# Tuning a minibinder against a DUF2171 protein

The target is a DUF2171 domain-containing protein from Haloprofundus, and the sequence here may be one domain of it.

Target sequence: MASQLSEDDVDKPVYDDDGNEVGTVDEVTDEGFYLRFGEGVQVTWSGADEERYPIGSGSVADVTADRVTLEGDFEG

Starting minibinder, 89 residues: SSERVRRVIERLRVFILFKTARKLRALAEEARAVLEEAGYPVPPPKSDEARETFRYLHNILDIVERMPEEEAERVLRDIRRIARRLKAQ

In silico complex, binder last:
Amino acid sequence: MASQLSEDDVDKPVYDDDGNEVGTVDEVTDEGFYLRFGEGVQVTWSGADEERYPIGSGSVADVTADRVTLEGDFEG
Amino acid sequence: SSERVRRVIERLRVFILFKTARKLRALAEEARAVLEEAGYPVPPPKSDEARETFRYLHNILDIVERMPEEEAERVLRDIRRIARRLKAQ
């Protein structure tokens, strides 16, 4: 399945399944999108320069006019 | 691998993005054991640093993604159970 996202979704806020804003859509790709981490979001694994991360379309639960919501289960 | 297997793996890759170093290490230790029991021994991580543990987990998931579908589904059943427990903490 192709990504639910289009270029119109750039800058849209991204939320995890617990309702926490984790960042914004930085760039849309054929496989999903790049998540730009929000200020204050802890990525304990990263070095000094990890400001964004590629999110595959399989992790997108919903796209509305107001937000992207990430999938929180592992059922596939 | 199947589309379902790829989707589960993708969700696990996203799950580890926001976990503490402690949770990453716990997942790595238990996932390594799952792979060893399934016949896929993986050397231990080179250090306990969060960046190394994160890379290590991605390598484990890459290995699972290359498994035959039926085998990957069995391994992922165990890894998902671990991840759900860690998520609930």
């Amino acid at each position: 399945m192709a990504s639910q996202l289009s270029e119109d979704d750039v800058d849209k806020p991204v939320y995890d399944d617990d309702g926490n804003e984790v960042g914004t859509v930085d760039e849309v790709t054929d496989e999903g999108f790049y998540l730009r981490f929000g200020e204050g979001v802890q990525v304990t694994w990263s070095g000094a320069d990890e400001e964004r991360y590629p999110i595959g379309s399989g992790s997108v639960a919903d796209v509305t006019a107001d937000r992207v919501t990430l999938e929180g289960d592992f059922e596939g | 691998s199947s589309e379902r297997v790829r989707r589960v793996i993708e969700r696990l890759r996203v799950f580890i993005l926001f976990k503490t170093a402690r949770k990453l290490r716990a997942l790595a230790e238990e996932a390594r054991a799952v792979l060893e029991e399934a016949g896929y021994p993986v050397p231990p991580p080179k250090s306990d640093e969060a960046r190394e543990t994160f890379r290590y987990l991605h390598n484990i998931l890459d290995i699972v993604e290359r498994m035959p579908e039926e085998e990957a589904e069995r391994v992922l059943r165990d890894i998902r159970r671990i991840a759900r427990r860690l998520k609930a903490q």

The site on the target includes a hydrophobic patch around V22, F37, V43, W45 and Y53, a stretch of small residues from G56 to S59, and a tail where F74 sits among the acidic E71, D73 and E75. The binder meets it mainly through helix 1, with support from helices 3 and 4.

All structures and outcomes here come from computation, not from measurement. Each mutant is built on the best design so far and compared with it. Below, target residues are labelled as such, and all others belong to the binder.

## Mutant 1: V14Y, A50I, R51F

Q: Are V14Y, A50I and R51F together predicted to enhance affinity, reduce it or leave it alone?

A: To reduce it, so they are dropped. Y14 in helix 1 and I50 in helix 3 only graze target I55 and T44, where their smaller predecessors packed. F51 gains contact with target V43, T44 and G47, but F18 loses target F37 and V43. The added bulk may keep helix 1 from seating fully.

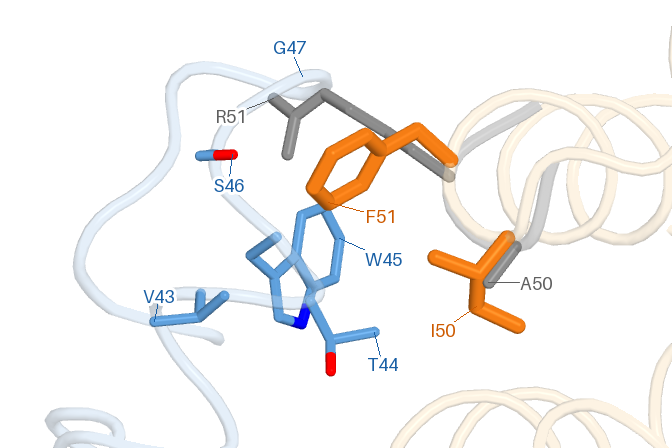
R51F and A50I near target V43, T44 and G47, with the old binder laid onto the new pose, old side chains gray, new ones orange and target residues blue. Only one of the repeated predictions is pictured each time, with dashes for its possible hydrogen bonds; the text follows the consensus of the predictions, so the two can differ.

## Mutant 2: R7V, E10D, H58Y

Q: Could R7V, E10D and H58Y boost affinity for the target?

A: Yes, predicted binding improves, and all three are carried forward. In helix 3, Y58 hydrogen-bonds to target Y53, which histidine hardly reached. In helix 1, V7 keeps arginine's packing against target G58 and G76, while the shorter D10 gives up hydrogen bonds to target G56 and S59. Tyrosine's longer reach may contribute, though its effect is not isolated.

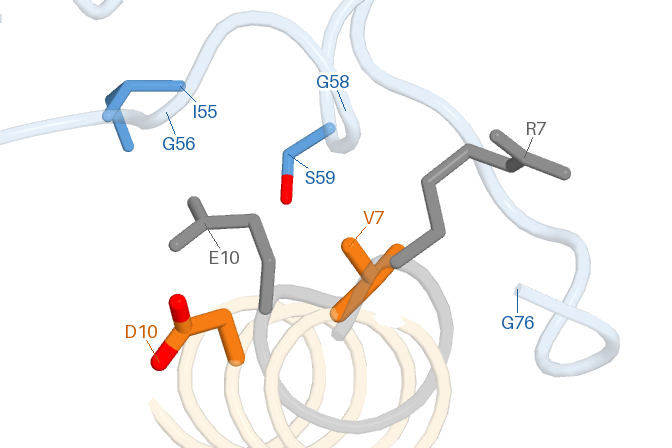
E10D and R7V with target G56, G58, S59 and G76.

## Mutant 3: R13L, R55L, R84F

Q: Is binding lost with R13L, R55L and R84F?

A: Yes, predicted binding declines sharply, so the arginines stay. R13 and R55 had only marginal contacts to lose. In helix 4, F84 still lies against target F74 but cannot make arginine's salt bridge to target E75, and Y58 loses its hydrogen bond too. Removing three positive charges plausibly suits this acidic target poorly.

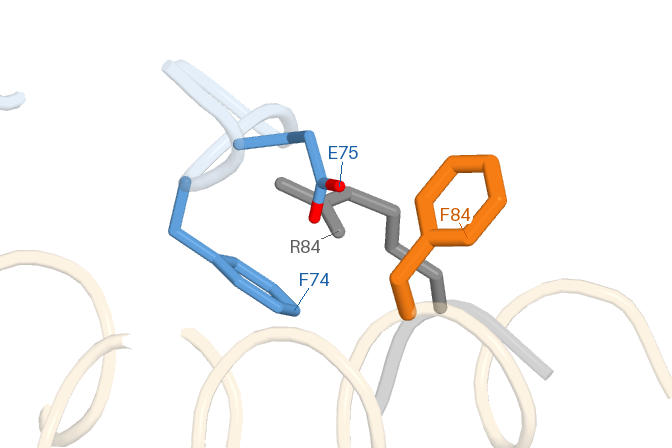
R84F beside target F74 and E75.

## Mutant 4: L12E, K19H, R80Y

Q: Is the L12E, K19H, R80Y mutant a weaker or stronger partner?

A: Much weaker, by prediction, and it is discarded. No reliable complex emerges, so only the old contacts offer clues. L12 and R80 both rested against target F74, R80 also paired with target E75, and K19 just brushed target D18. Putting an acid beside the acidic tail while removing a positive charge could be costly.

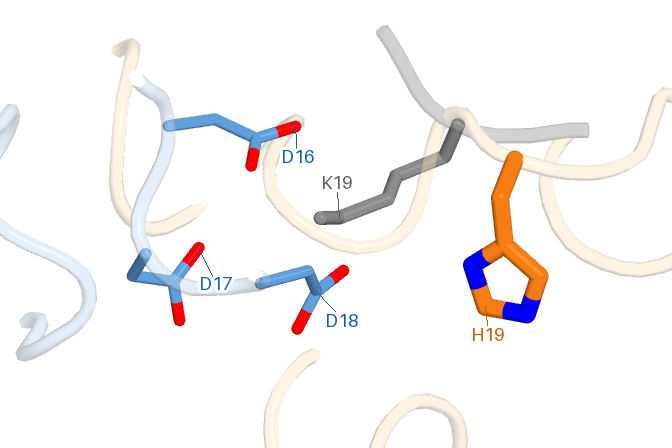
K19H near target D16, D17 and D18, with the mutant laid onto the earlier pose.

## Mutant 5: T20A

Q: Is T20A likely to hurt the interaction?

A: No, it is predicted to help, and it is kept. Neither threonine nor alanine makes a lasting target contact from this spot at the end of helix 1. Nearby, however, L17 gains packing against target F37, and F18 against target L35. The benefit seems indirect: a smaller, helix-friendly residue may let its neighbours settle into the hydrophobic patch.

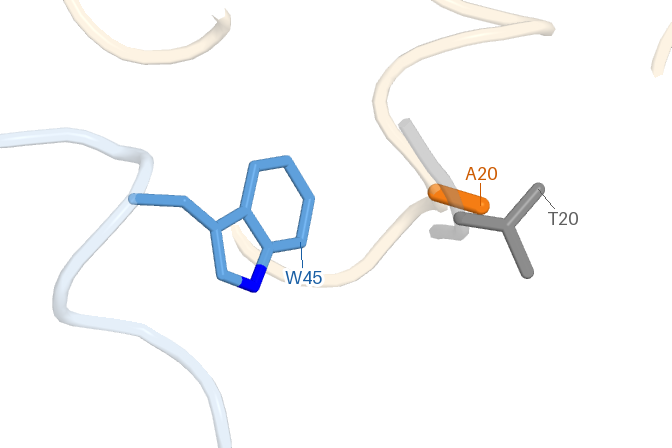
T20A with target W45.

## Mutant 6: V8A, F18I, A50S

Q: What is the expected affinity change for V8A, F18I and A50S?

A: A large decrease, so none is kept. F18 in helix 1 spanned target V22, L35, F37 and V41, whereas I18 reaches only target V22. S50 loses alanine's contact with target W45, and A8 loses valine's light touch on the tail. Isoleucine is hydrophobic but may be too small for this patch, and new salt bridges from K19 do not rescue the mutant.

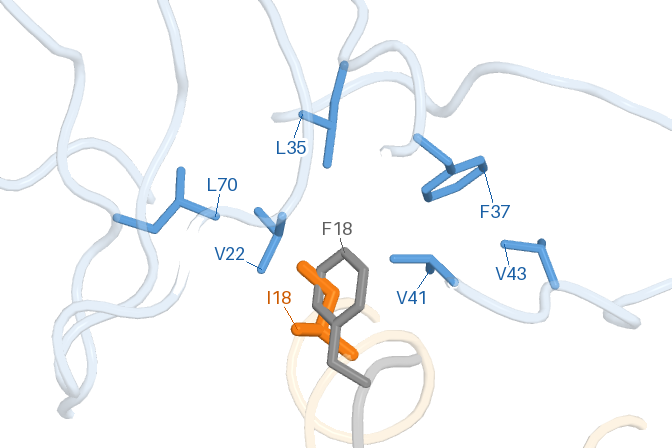
F18I with target V22, L35, F37 and V41.

## Mutant 7: L12K, F15G, F18H

Q: Do predictions class L12K, F15G and F18H as affinity-enhancing, affinity-reducing or neutral?

A: Strongly affinity-reducing as a set, and they are rejected. The binder cannot be placed with confidence. Previously, L12 and F15 lay against target F74 while F18 covered the hydrophobic patch. The mutations probably strip helix 1 of much of its nonpolar face, and glycine may also loosen the helix.

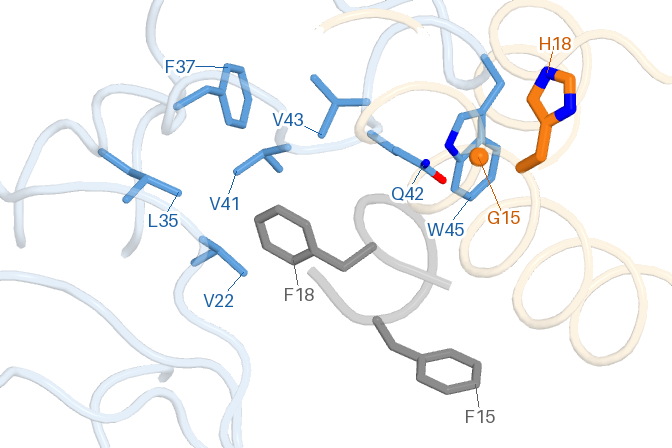
F18H and F15G laid onto the earlier pose, with target V22, L35, F37 and V43.

## Mutant 8: V8I

Q: Could V8I strengthen the binder's hold on the target?

A: No, predicted binding stays about level, and the best design so far is unchanged. Valine in helix 1 skimmed target F74, E75 and G76. With one more carbon, isoleucine packs against target E75, and R4 regains a hydrogen bond to that residue's backbone. Extra contacts do not always bring a gain.

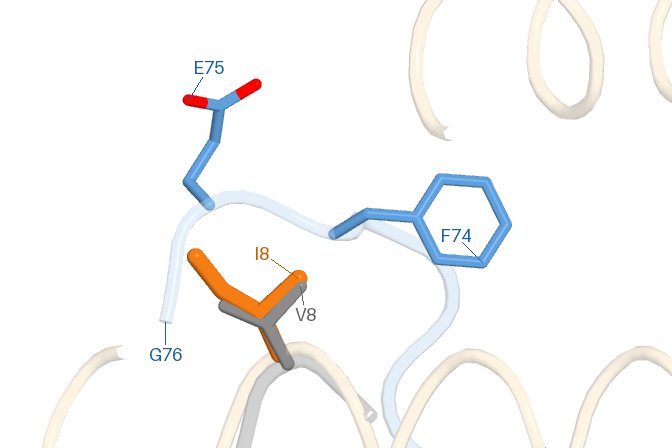
V8I beside target F74, E75 and G76.

## Mutant 9: V8I, A50P, Y58E

Q: Is binding lost with V8I, A50P and Y58E?

A: No, the prediction is a gain, and all three are carried forward. I8 now rests on target G76. In helix 3, P50 trades packing against target W45 for a light touch on target T44, while E58 keeps the hydrogen bond to target Y53 and adds packing. D10 also engages target G56 and G58. Since V8I alone is neutral, the gain probably involves the helix 3 mutations or the combination.

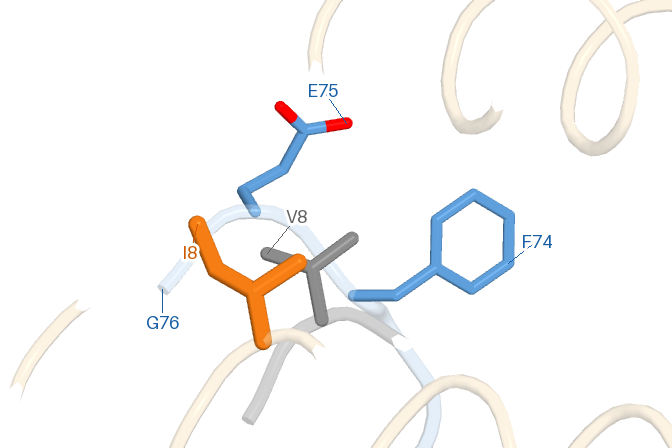
V8I with target F74, E75 and G76.

## Mutant 10: D10M

Q: Does D10M make a weaker or stronger partner for the target?

A: Weaker, as modelled, so D10 stays. From helix 1, methionine retains packing against target G56 and a backbone hydrogen bond to target S59, but loses both the packing and the hydrogen bond at target G58. A short polar side chain seems better suited to the exposed backbone of this glycine-rich stretch.

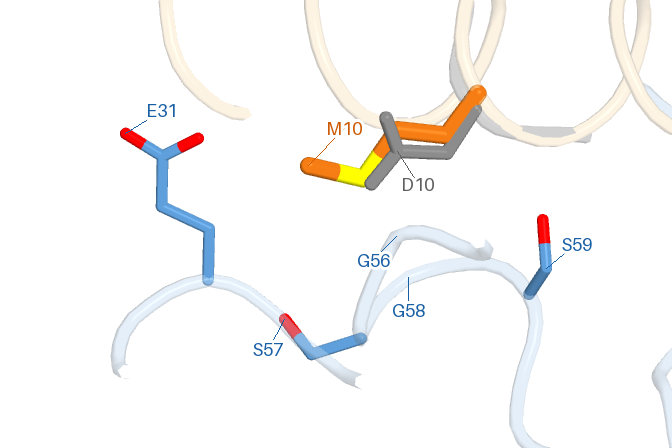
D10M near target G56, S57, G58 and S59.

## Mutant 11: R11Y, L24Y, R51V

Q: Are R11Y, L24Y and R51V likely to hurt the interaction?

A: Yes, the predicted harm is severe, and they are dropped. There is no trustworthy bound structure to inspect. R11 in helix 1 had lain along target E71, D73 and F74, with a salt bridge to target D73 that tyrosine cannot form. L24 in helix 2 had met target T44, and R51 target W45. Disrupting any of these could contribute.

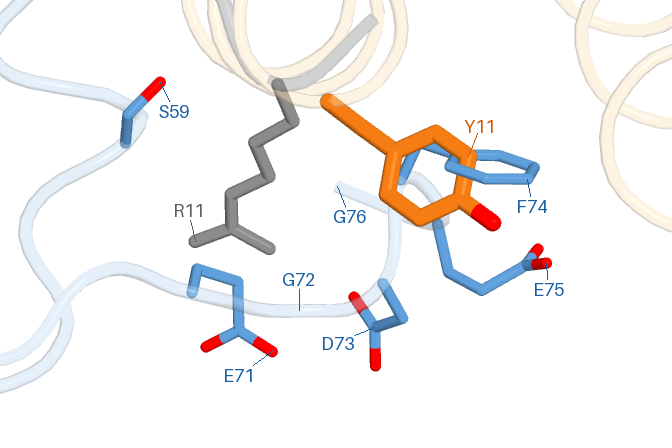
R11Y laid onto the earlier pose, near target E71, D73 and F74.

## Mutant 12: V7D, F54Y, R84E

Q: What affinity change is expected from V7D, F54Y and R84E?

A: A large decrease, so the mutant is set aside. E84 still touches target F74, but a salt bridge gives way to a negative charge near target D73 and E75, where repulsion is likely. D7 scarcely reaches target G58, against which valine packed, and D10 loses its hold there too. Y54 keeps target W45 but exchanges target Y53 for S46.

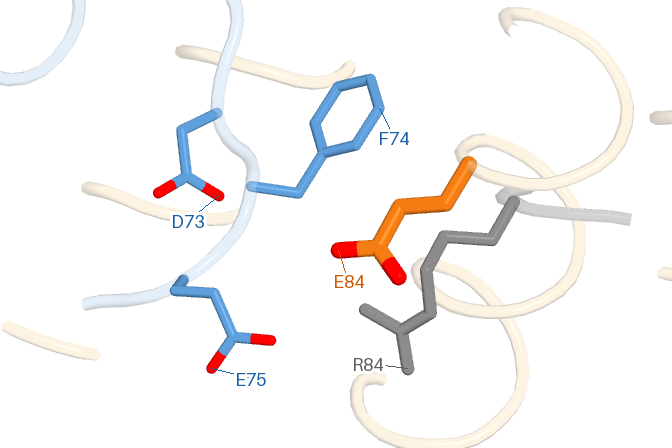
R84E beside target D73, F74 and E75.

## Mutant 13: P41D

Q: Is P41D predicted to be affinity-enhancing, affinity-reducing or neutral?

A: About neutral, and it is not adopted. Position 41 lies in a binder loop, where neither proline nor aspartate steadily contacts the target. An added negative charge appears tolerable this far from the interface.

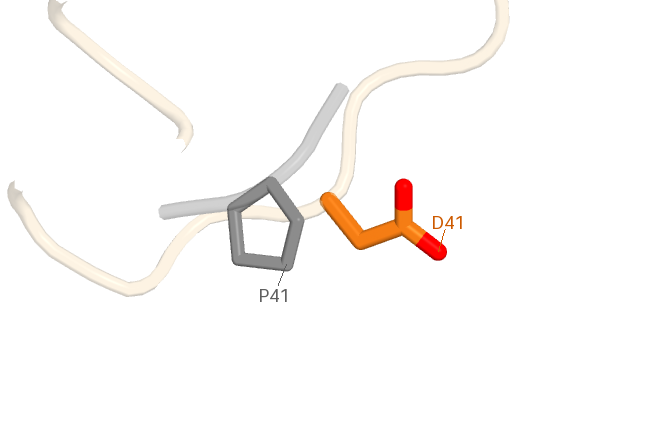
P41D, with no target residue close enough to draw.

## Mutant 14: F15Y, K19R, E58Q

Q: Could F15Y, K19R and E58Q boost binding?

A: No, predicted binding falls steeply, and none is retained. K19, near the end of helix 1, had salt bridges to target D16 and D18, while R19 makes no stable contact despite its equal charge. Y15 still meets target F74, and Q58 keeps the hydrogen bond to target Y53 but loses the packing. Even conservative mutations can be costly together.

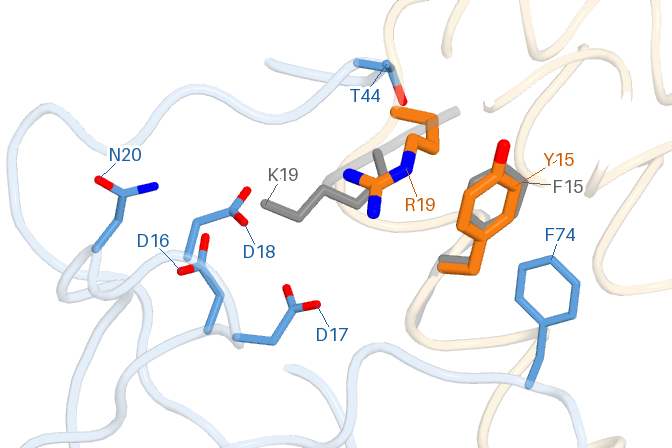
K19R and F15Y with target D16, D18 and F74.

## Mutant 15: R4E, L17M, R51H

Q: Is binding lost with R4E, L17M and R51H?

A: Yes, computed binding declines greatly, so they are discarded. M17 keeps leucine's contacts with target F37 and Y53, but its backbone hydrogen bonding moves from target T44 to W45, and I16 also loses its bond to target T44. E4 loses a faint contact with target E75, while H51 stays against target W45. The end of helix 1 may have shifted unfavorably, and the charge reversal may add to the cost.

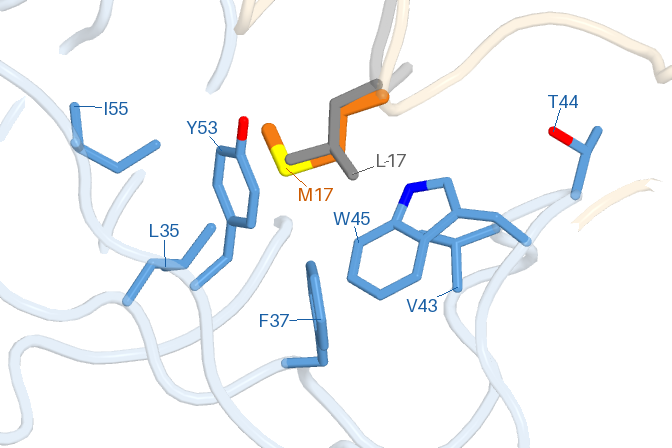
L17M with target F37, T44, W45 and Y53.

## Mutant 16: R11H, L17M, F18Y

Q: Is the R11H, L17M, F18Y mutant a weaker or stronger partner?

A: Far weaker, the prediction suggests, and it is rejected. Its placement is too uncertain to give new contacts. Histidine is short and mostly neutral, so it is unlikely to replace R11's salt bridge to target D73. L17 and F18 both occupied the hydrophobic patch, where a tyrosine hydroxyl may be hard to bury.

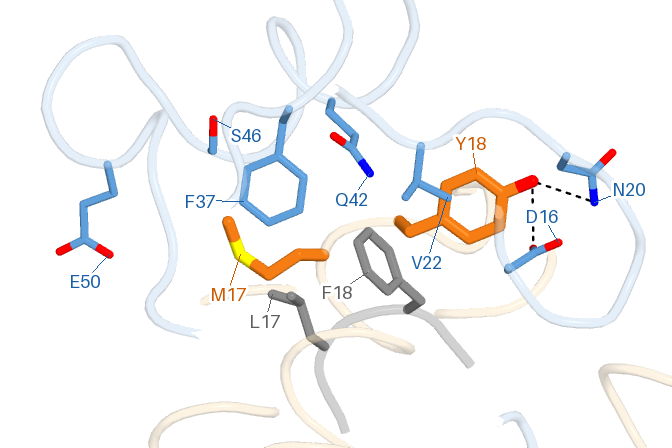
F18Y and L17M laid onto the earlier pose, with target D16, V22 and F37.

## Mutant 17: F15W, R55H, R80E

Q: Would F15W, R55H and R80E be likely to hurt the interaction?

A: Yes, they are predicted to weaken it, and they are not kept. W15 and E80 both preserve packing against target F74, and position 55 still has no lasting contact. However, E80 in helix 4 loses arginine's salt bridge and hydrogen bond to target E75, and R11 loses its bridge to target D73. Poorer charge pairing with the tail is a plausible cause.

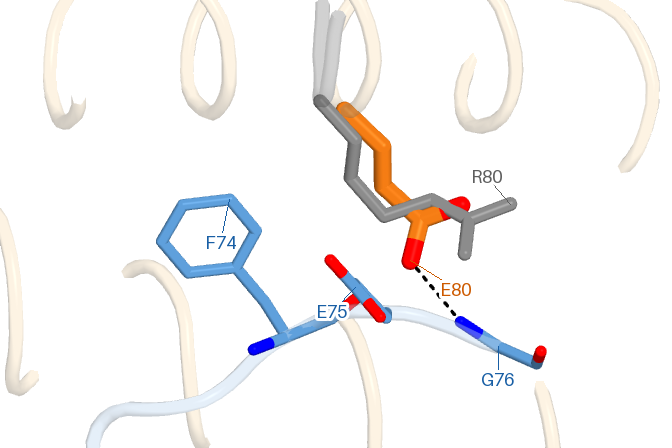
R80E beside target F74, E75 and G76.

## The final design

The best design overall is mutant 9, which is predicted to bind far better than the start, with a confidently modelled interface. Relative to the start, it carries R7V, V8I, E10D, T20A, A50P and H58E.

Final sequence: SSERVRVIIDRLRVFILFKAARKLRALAEEARAVLEEAGYPVPPPKSDEPRETFRYLENILDIVERMPEEEAERVLRDIRRIARRLKAQ

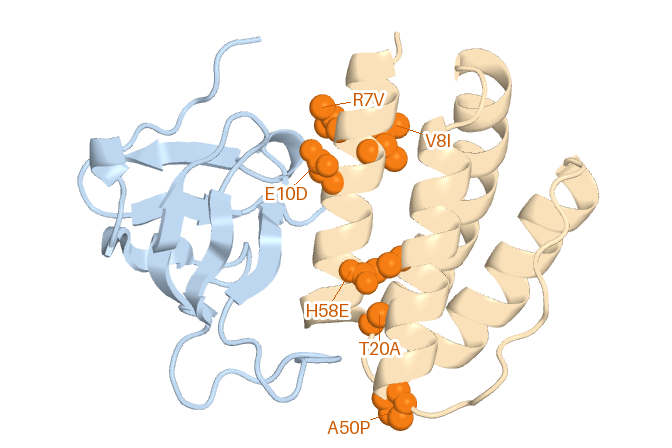
The final complex, with the target pale blue, the binder pale orange and side chains that differ from the start as orange spheres.

## What this target wants from a binder

The predictions favor a hydrophobic face on helix 1, with L17 and F18 on the patch around target F37 and V43, and L12 and F15 against target F74. Backbone hydrogen bonds from I16, L17 and A21 to target T44 support this arrangement, and alanine is preferred to threonine at position 20.

Around that core, they favor positive side chains facing the target's acids: R11 with target D73, R80 and R84 with target E75, and K19 with target D16 and D18. Binder acids fit at uncharged spots, with the short D10 at target G58 and E58 hydrogen-bonding to target Y53.

The predictions argue against replacing L17 or F18, putting a charge at position 12, using methionine at position 10, or removing the positive charges that face the tail. Apart from the preferences at positions 10 and 20, these lessons come from grouped mutations, so each residue's share remains an inference.